Q: How does an antibody grip a site where exposed hydrophobic side chains lie among charges of both signs? The target is a predicted nucleotidyltransferase from Eubacteriales, possibly just one domain, and the binder is an antibody Fv.

Target: MKIDESISFLEGTTKTFIAEKIQYLISRIPDLEYIILFGSYARTEQTIKSDIDLMAITSCIPDRLLRGDLCSEFDEENIDLVFYDIETFRNSECLLVSQVKKEGIVLWKKK

Starting binder: VH: QVQLVQSGAEVKKPGASVKVSCKASGYTFTSDYISWVRQAPGQGLEWMGVIWSDGDTIYAQKLQGRVTMTTDTSTSTAYMELRSLRSDDTAVYYCARFDFVGFDVWGQGTTVTVSS VL: DIQMTQSPSSLSASVGDRVTITCRASEDIKDFLSWYQQKPGKAPKLLIYAAYKLQTGVPSRFSGSGSGTDFTLTISSLQPEDFATYYCQQIHRGVTFGQGTKLEIK

Backbone model:
């Protein structure tokens, strides 16, 4: 796991916070393949009011209840959590995929 | 505050070109996608294309060859130029930021009227 | 191109009503569906992204559901400020908007 390499540009407290959230997601999501940082934090443009934007890439999208619970828990801590399936990232015609390839930071990848 | 501010209304004749500007403020214009969307009077929204701050573009197929999108990162401004104007290009033209989640910030719109 | 078809094209409703607007894609677009609200003379406003995620600042009476080809926007209790035109949008392959659903006060 290369979490420290991927987020070394962040301040120590924020880095520790994100690392803990990554471990939590790994424990809660059985089909997790990637966790990607995006948005202002990935561009190093964050302000004190910026949300942390995380994308969970899964081989099988979690059921609606689990997604809802996780999104709600993370919203309370100012983290915008979104879920996508891994096959989505083969679609070069998708605007989201193009943006992730240009500026997303892989925080965690399944071995 | 994140804002996109567009240039003012334009009146053009058929065959002319129009260039609409879209100035960003309240964030760094280095990695965003700026998309352009138009809306003819009484009609729905039509996507025109997208540009990154690095100059990469994707245009809607029906506009390929008539549209050019550019950026000037020193002024945080995106531009859309539509050439060989026709009366059915009369519309309100919007710029919008795409930031992974959708088009989350929109400009106020620029009315372009093409009439003889 | 992926075509997005909304139903109904227009609809009249009263304050307090539950309103449902549907959007059908011509092919599987996974969860790459957004909903926008547009009031006359104004730019569109993002309501829902990723089919079900509520954009920051959007009232909780709005919700989105569906996946694949069939999607729904629901307003649980219509308010006077919800009079507008609503658009769905796919970003799975290129970008396509639905034709719009005009919501009028009865």
């Amino acid at each position: 796991m290369k979490i420290d390499e991927s987020i070394s540009f962040l301040e120590g407290t924020t880095k520790t916070f994100i690392a803990e959230k990554i471990q939590y997601l790994i424990s809660r999501i059985p089909d997790l393949e990637y966790i990607i940082l995006f948005g202002s934090y990935a561009r190093t443009e964050q302000t004190i009011k910026s949300d942390i934007d995380l994308m969970a890439i899964t081989s099988c999208i979690p059921d609606r209840l689990l997604r809802g619970d996780l999104c709600s828990e993370f919203d309370e801590e100012n983290i915008d959590l979104v879920f996508y399936d891994i096959e989505t990232f083969r679609n070069s015609e998708c605007l989201l995929v193009s943006q992730v390839k240009k500026e997303g930071i892989v925080l965690w990848k399944k071995k | 505050q994140v804002q996109l501010v567009q240039s003012g209304a334009e009146v053009k004749k058929p065959g002319a070109s129009v260039k609409v500007s879209c100035k960003a403020s309240g964030y760094t214009f280095t990695s965003d996608y700026i998309s352009w969307v138009r809306q003819a009077p009484g009609q729905g929204l039509e996507w025109m294309g997208v540009i990154w701050s690095d100059g990469d573009t994707i245009y809607a197929q029906k506009l390929q060859g008539r549209v050019t999108m550019t950026t000037d990162t020193s002024t945080s401004t995106a531009y859309m130029e539509l050439r060989s104007l026709r009366s059915d290009d009369t519309a309100v033209y919007y710029c919008a930021r795409f930031d992974f989640v959708g088009f989350d910030v929109w400009g106020q719109g620029t009315t372009v009227t093409v009439s003889s | 191109d992926i075509q997005m078809t909304q139903s109904p094209s227009s609809l009249s409703a009263s304050v307090g009503d539950r309103v449902t607007i549907t959007c059908r894609a011509s092919e599987d677009i996974k969860d790459f569906l957004s909903w926008y609200q547009q009031k006359p003379g104004k730019a569109p406003k993002l309501l829902i992204y990723a089919a079900y995620k509520l954009q920051t600042g959007v009232p909780s009476r709005f919700s989105g559901s569906g996946s694949g080809t069939d999607f729904t926007l629901t307003i649980s209790s219509l308010q006077p400020e919800d009079f507008a035109t609503y658009y769905c949008q796919q970003i799975h392959r290129g970008v396509t908007f639905g034709q719009g659903t005009k919501l009028e006060i009865k």

A: It has to cover the greasy surface while finding partners for the charges. All structures and outcomes here are computed predictions, untested by experiment. Numbering is sequential along each chain, and each step starts from the best design so far, the parent sequence.

Q: Heavy-chain D54 pairs with target K102, heavy-chain F100 nestles against target F38, L96 and V100, and light-chain K30 grazes target D85. Does heavy-chain D54N + F100Q with light-chain K30R make a weaker binder?

A: Yes, it is predicted to be weaker, with no reliable placement on the target. Losing a charge pair and an aromatic contact could each contribute.

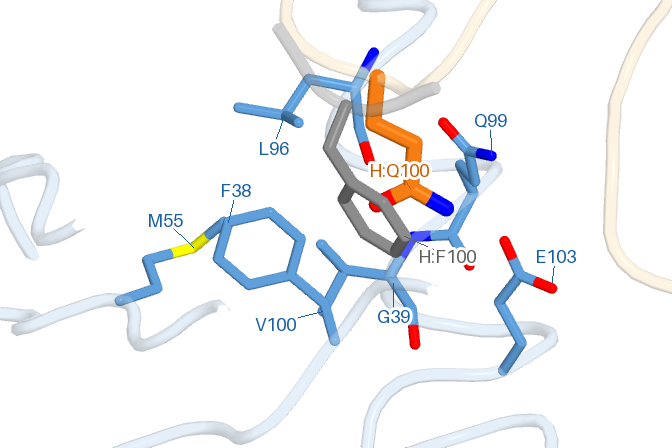
Heavy-chain F100Q laid onto the earlier pose near target F38, L96 and V100, with the old side chain gray, the new orange and target residues blue. The close-ups each come from a single predicted structure, whose polar contacts are dashed; a bond that most other predictions lack is treated as absent in the text.

Q: Heavy-chain S31 rests against target R43, and light-chain F32 against target Y84, T88, C94 and L96. Is heavy-chain S31N with light-chain F32L worth it?

A: Probably, yes. A gain in binding is predicted, and both carry forward. The asparagine brushes target E103, while the leucine keeps target Y84 and T88. Heavy-chain V101 now reaches target F38 and light-chain A50 meets target Y84, suggesting that neighboring loops settle closer.

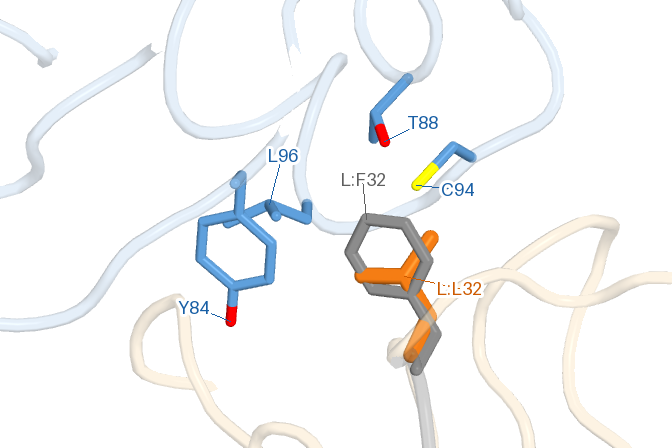
Light-chain F32L beside target Y84, T88, C94 and L96.

Q: Heavy-chain F100 still lies against target F38 and L96, and light-chain K30 skims target D85. Is heavy-chain F100K with light-chain K30L an upgrade or a downgrade?

A: Neither; a sideways move is predicted, so the parent sequence stays. The new lysine forms salt bridges with target D53 and D80, and the leucine meets target Y84. However, heavy-chain D99 loses its bridge to target R43, so gains and losses may cancel.

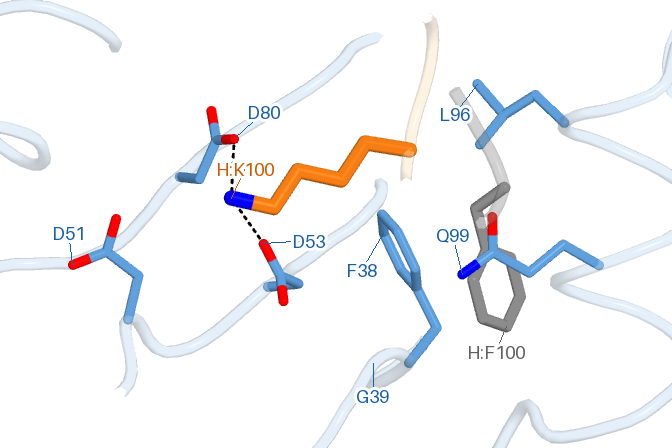
Heavy-chain F100K near target F38, D53 and D80.

Q: Heavy-chain Y33 lies along target Q99, K102 and E103, and light-chain L32 against target Y84 and T88. With heavy-chain Y33D and light-chain L32F, does the binder hold on differently?

A: Yes, it is predicted to lose much of its hold, and no dependable pose emerges. Aspartate may repel target E103, and the restored phenylalanine may undo the closer fit.

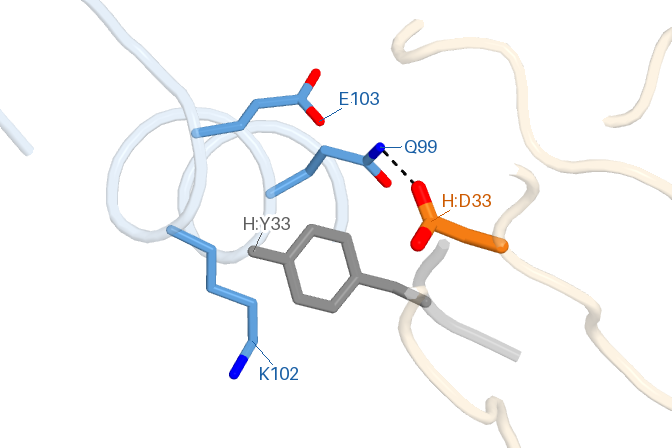
Heavy-chain Y33D beside target Q99, K102 and E103.

Q: Heavy-chain D54 bridges to target K102, heavy-chain F98 covers target L95 and L96, and heavy-chain V101 touches target F38. Is heavy-chain D54G + F98Q + V101I stronger or weaker than the parent sequence?

A: Far weaker in the prediction, with its placement unresolved. Giving up both a salt bridge and hydrophobic cover is a plausible cause.

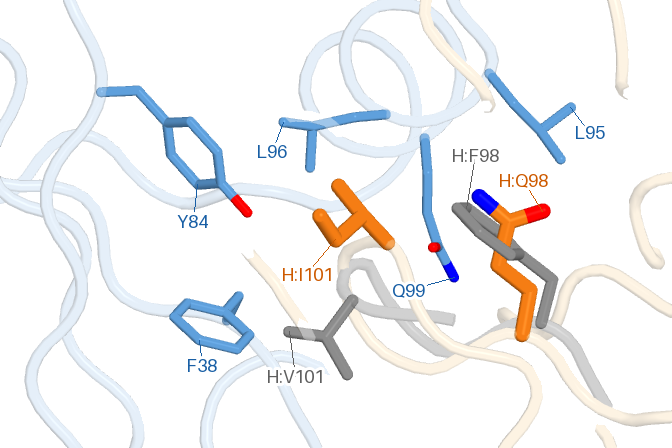
Heavy-chain F98Q + V101I laid onto the earlier pose near target F38, L95 and L96.

Q: Light-chain K30 only grazes target D85, E87 and T88, while light-chain L32 sits against target Y84. Does light-chain K30Y + L32F weaken the binder?

A: Yes, predicted binding falls sharply, leaving no trustworthy contacts. The rings may crowd this edge. Light-chain L32F has now accompanied two large losses, though never as the sole change.

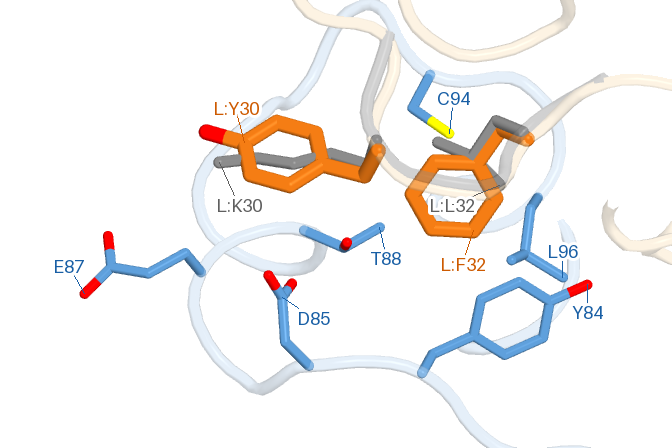
Light-chain K30Y + L32F laid onto the earlier pose near target Y84, D85 and T88.

Q: What about heavy-chain D54S + F100L, replacing a partner of target K102 and the ring against target F38? Worth it?

A: Probably not; binding is predicted to fall steeply, with no settled pose. Serine cannot supply the charge, and leucine may give up packing without the salt bridges that lysine offers in exchange.

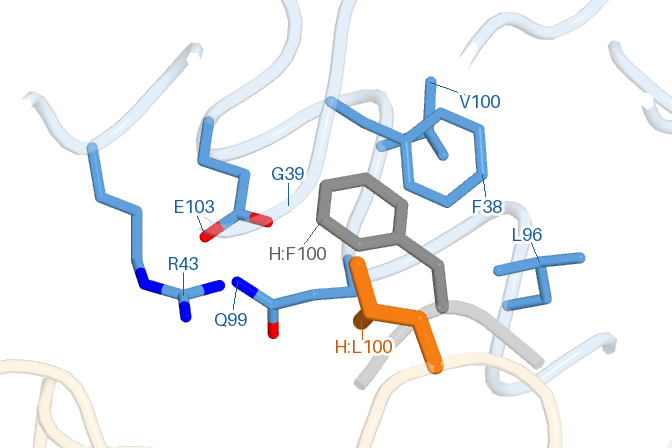
Heavy-chain F100L near target F38, L96 and V100.

Q: Light-chain R93 pairs with target E93, light-chain V95 touches target L95, and heavy-chain F100 meets target F38. Is heavy-chain F100Y with light-chain R93H + V95D an upgrade or a downgrade?

A: A large predicted downgrade, with the arrangement uncertain. Removing a positive charge near target E93 and putting an acid beside a leucine both look costly, and the tyrosine's share is unknown.

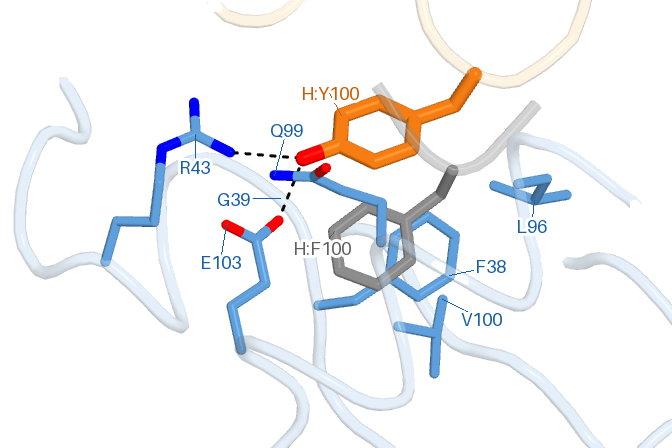
Heavy-chain F100Y near target F38, L96 and E103.

Q: Heavy-chain Y27 brushes target E45, and heavy-chain D99 bridges to target R43. If we swap in heavy-chain Y27D + D99S, does the hold change?

A: Not really; it is modelled as about the same, and neither change is kept. The new aspartate has no lasting contact, and the serine just skims target Q99. Heavy-chain F100 picks up target M55 and Y84, perhaps offsetting the lost bridge.

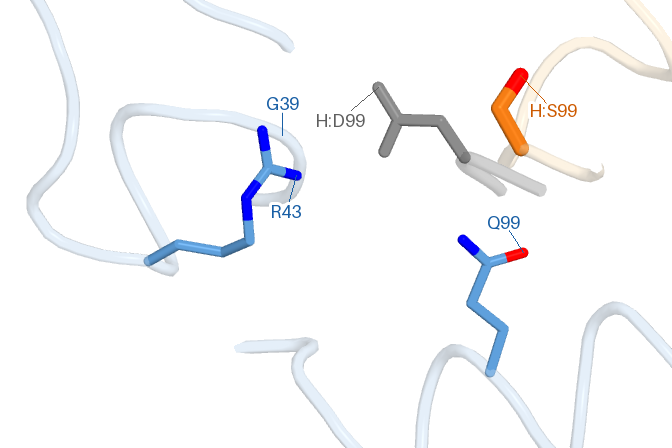
Heavy-chain D99S near target G39, R43 and Q99.

Q: Heavy-chain T28 grazes target E45, while heavy-chain F98 and F100 between them cover target F38, L95 and L96. Is heavy-chain T28I + F98H + F100L stronger or weaker?

A: Much weaker, as computed, and without a convincing pose. Replacing both phenylalanines probably leaves the hydrophobic patch poorly covered.

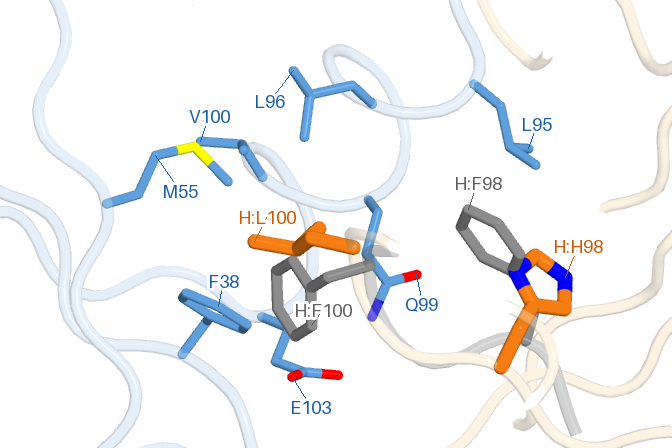
Heavy-chain F98H + F100L near target F38, L95 and L96.

Q: Light-chain H92 and G94 make backbone hydrogen bonds to target N91 and E93, respectively, and heavy-chain F100 lies against target F38 and L96. Does heavy-chain F100K with light-chain H92M + G94L make a weaker binder?

A: No, a stronger one is predicted, and it becomes the parent sequence. The lysine bridges to target D53 and D80 while touching target F38. Both light-chain backbone bonds survive, with methionine adding packing against target T88 and leucine against target E93. Since the earlier lysine variant only breaks even, this packing may matter, but no change is isolated.

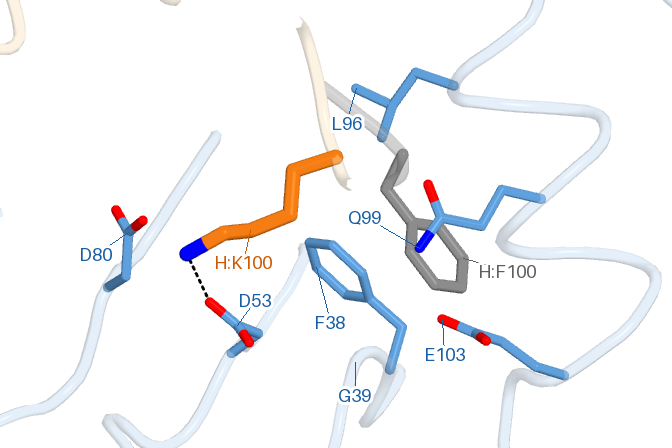
Heavy-chain F100K beside target F38, D53 and D80.

Q: Heavy-chain K100 now holds those aspartates, heavy-chain F98 covers target L95 and L96, and light-chain M92 meets target T88. Is heavy-chain F98W + K100I with light-chain M92V worthwhile?

A: Probably not; a large drop in binding is expected, and the pose is unclear. Isoleucine cannot pair with the acids, and tryptophan may be too bulky.

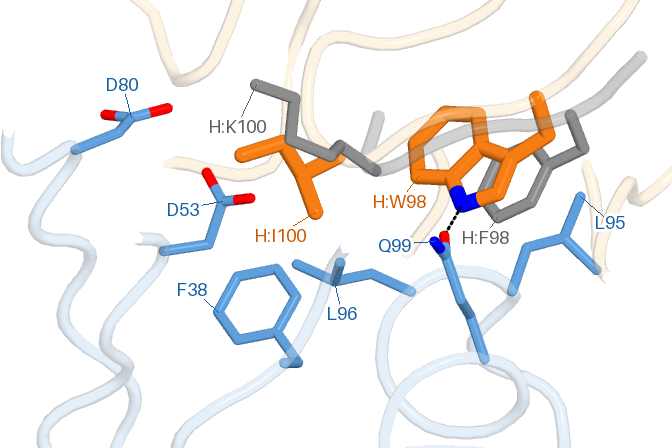
Heavy-chain F98W + K100I near target D53, D80, L95 and L96.

Q: Heavy-chain D54 pairs with target K102, and light-chain I91 bonds backbone to backbone with target L95. Is heavy-chain D54Y with light-chain I91V an upgrade or a downgrade?

A: A severe predicted downgrade, with no reliable structure for the complex. Valine can in principle keep a backbone bond, so the lost charge is the likelier suspect, though unproven.

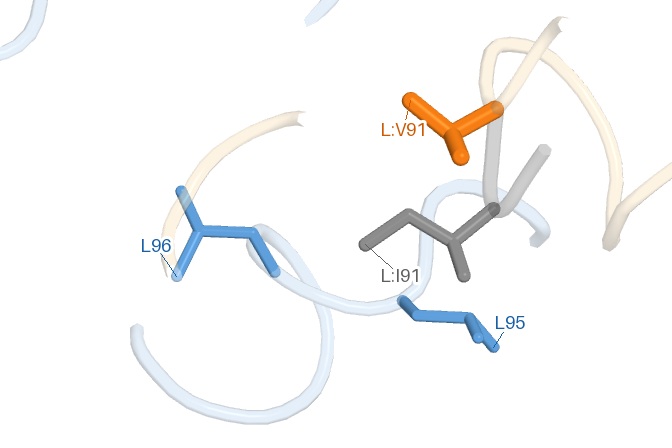
Light-chain I91V beside target L95 and L96.

Q: Light-chain R93 and L94 both lean on target E93, the latter also bonding through its backbone. Does light-chain R93L + L94T hold on any differently?

A: Yes, its predicted hold is far poorer, and its position is uncertain. Losing the positive charge beside the glutamate may hurt, and branched threonine could distort the loop.

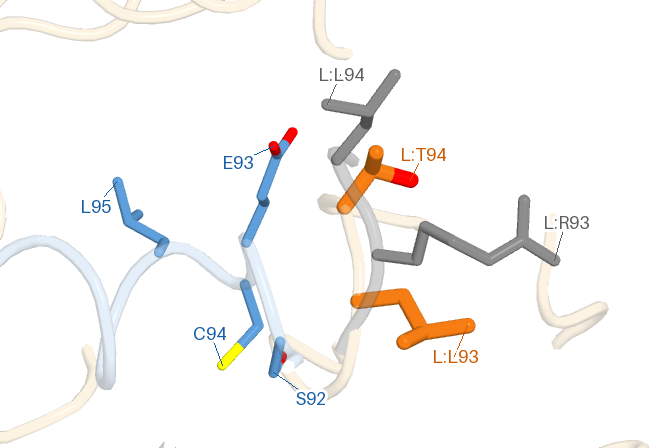
Light-chain R93L + L94T near target S92, E93, C94 and L95.

Q: Heavy-chain D54 and D56 both form salt bridges with target K102. Is heavy-chain D54E + D56E stronger or weaker than the parent sequence?

A: Far weaker, by prediction. Heavy-chain E54 keeps its bridge, but heavy-chain E56 has no stable contact, and light-chain I91 loses its backbone bond to target L95. The charge is unchanged, so side-chain length appears to matter.

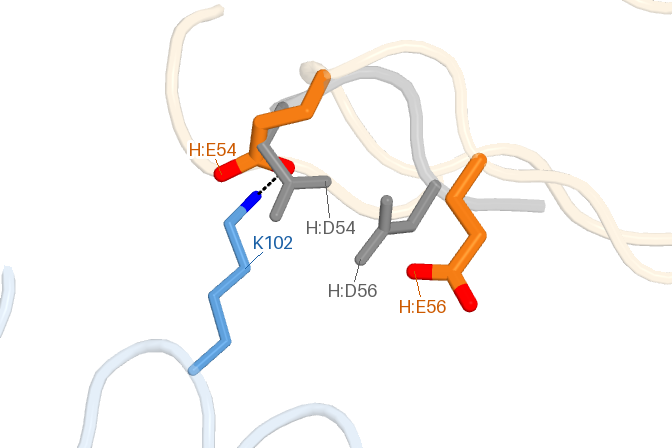
Heavy-chain D54E + D56E beside target K102.

Q: Heavy-chain Y33 rests on target Q99 and K102, light-chain R93 on target E93, and light-chain V95 on target L95. Does heavy-chain Y33N with light-chain R93K + V95S weaken binding?

A: No, it is predicted to strengthen it, and all three carry forward. Asparagine hydrogen-bonds to target Q99, lysine stays against target E93, and serine only brushes target L95. Heavy-chain W47 now reaches that leucine, and heavy-chain N31 and W52 bond to target Q99 in place of heavy-chain D99 and K100. Smaller side chains may allow this rearrangement.

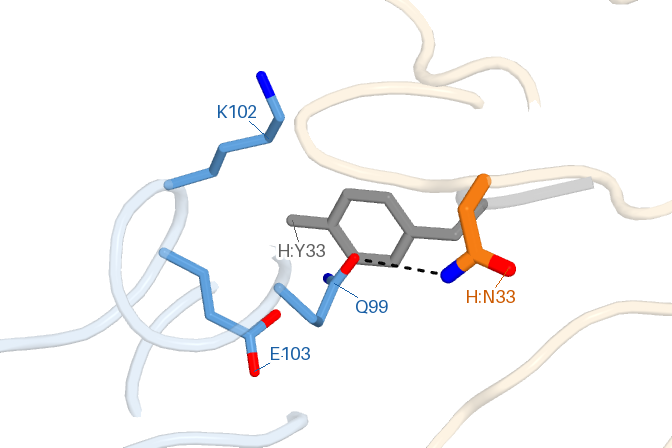
Heavy-chain Y33N near target Q99, K102 and E103.

Q: Light-chain L32 touches target Y84 and L96, while light-chain K53 engages target D80 and the backbone of target L81. Is light-chain L32P + K53R worth it?

A: Probably not; binding is predicted to fall. Arginine adds a bridge to target D75, but proline loses target L96, and light-chain D31 loses its hydrogen bond to target Y84. Proline may reshape the loop at a cost the added bridge cannot repay.

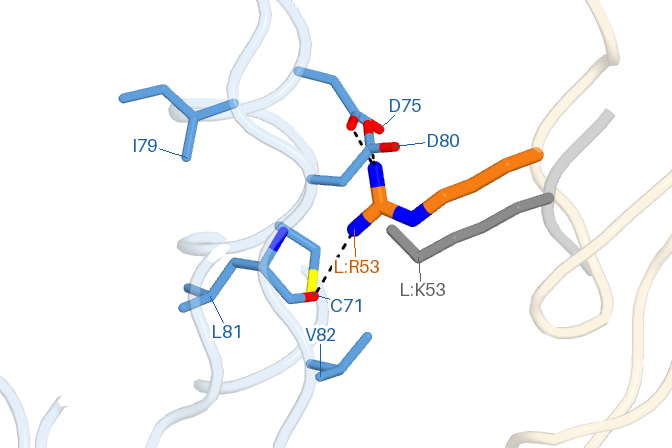
Light-chain K53R near target D75, D80 and L81.

Q: Heavy-chain V101 skims target Y84 and L96, and heavy-chain G102 has no consistent contact. Is heavy-chain V101T + G102R an upgrade or a downgrade?

A: A predicted upgrade, and both are kept. Threonine settles against target L96. Heavy-chain N31 gains target E45 and heavy-chain W52 gains target L95, while both, along with heavy-chain N33, lose hydrogen bonds to target Q99. The arginine finds no steady partner on the target, so its contacts explain none of the gain.

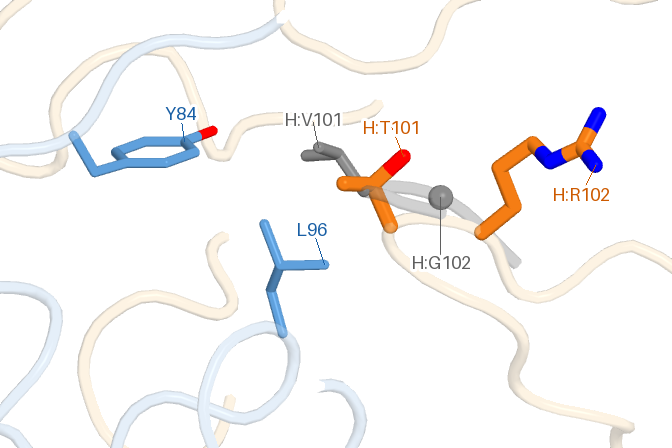
Heavy-chain V101T + G102R near target Y84 and L96.

Q: Which design comes out best overall?

A: That one, which is predicted to bind far better than the start, in a well-defined pose. It carries heavy-chain S31N + Y33N + F100K + V101T + G102R and light-chain F32L + H92M + R93K + G94L + V95S.

Final binder: VH: QVQLVQSGAEVKKPGASVKVSCKASGYTFTNDNISWVRQAPGQGLEWMGVIWSDGDTIYAQKLQGRVTMTTDTSTSTAYMELRSLRSDDTAVYYCARFDKTRFDVWGQGTTVTVSS VL: DIQMTQSPSSLSASVGDRVTITCRASEDIKDLLSWYQQKPGKAPKLLIYAAYKLQTGVPSRFSGSGSGTDFTLTISSLQPEDFATYYCQQIMKLSTFGQGTKLEIK

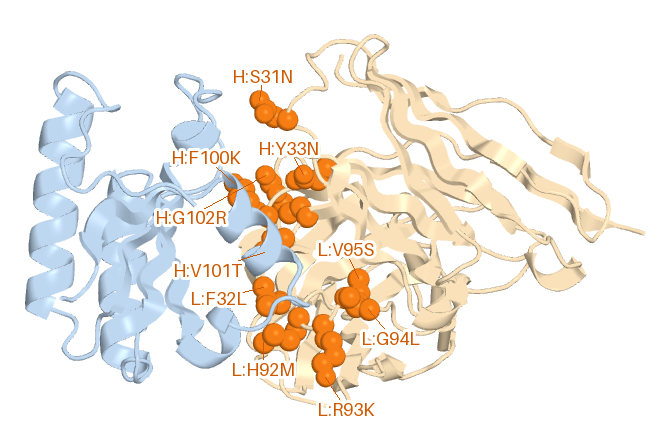
The whole final complex, with the target pale blue, the binder pale orange and side chains that differ from the start as orange spheres.

Q: So what does this target want from a binder?

A: Changes always come in groups here, so single-position preferences are inferences. The predictions favor hydrophobic cover for target L95, from heavy-chain W47, W52 and F98, and moderately sized side chains against target L96, from light-chain L32 and heavy-chain T101. Light-chain positions 91 to 94 supply backbone hydrogen bonds, with light-chain M92 and L94 adding packing.

Around that core they favor well-placed charges: short aspartates at heavy-chain 54 and 56 for target K102, and lysines at heavy-chain 100 for target D53, light-chain 53 for target D80 and light-chain 93 beside target E93.

They disfavor variants that remove heavy-chain D54, lengthen that aspartate pair, replace heavy-chain F98, or put phenylalanine or proline at light-chain 32. At heavy-chain 100, phenylalanine is workable, but every variant with glutamine, leucine, isoleucine or tyrosine is predicted to bind more weakly.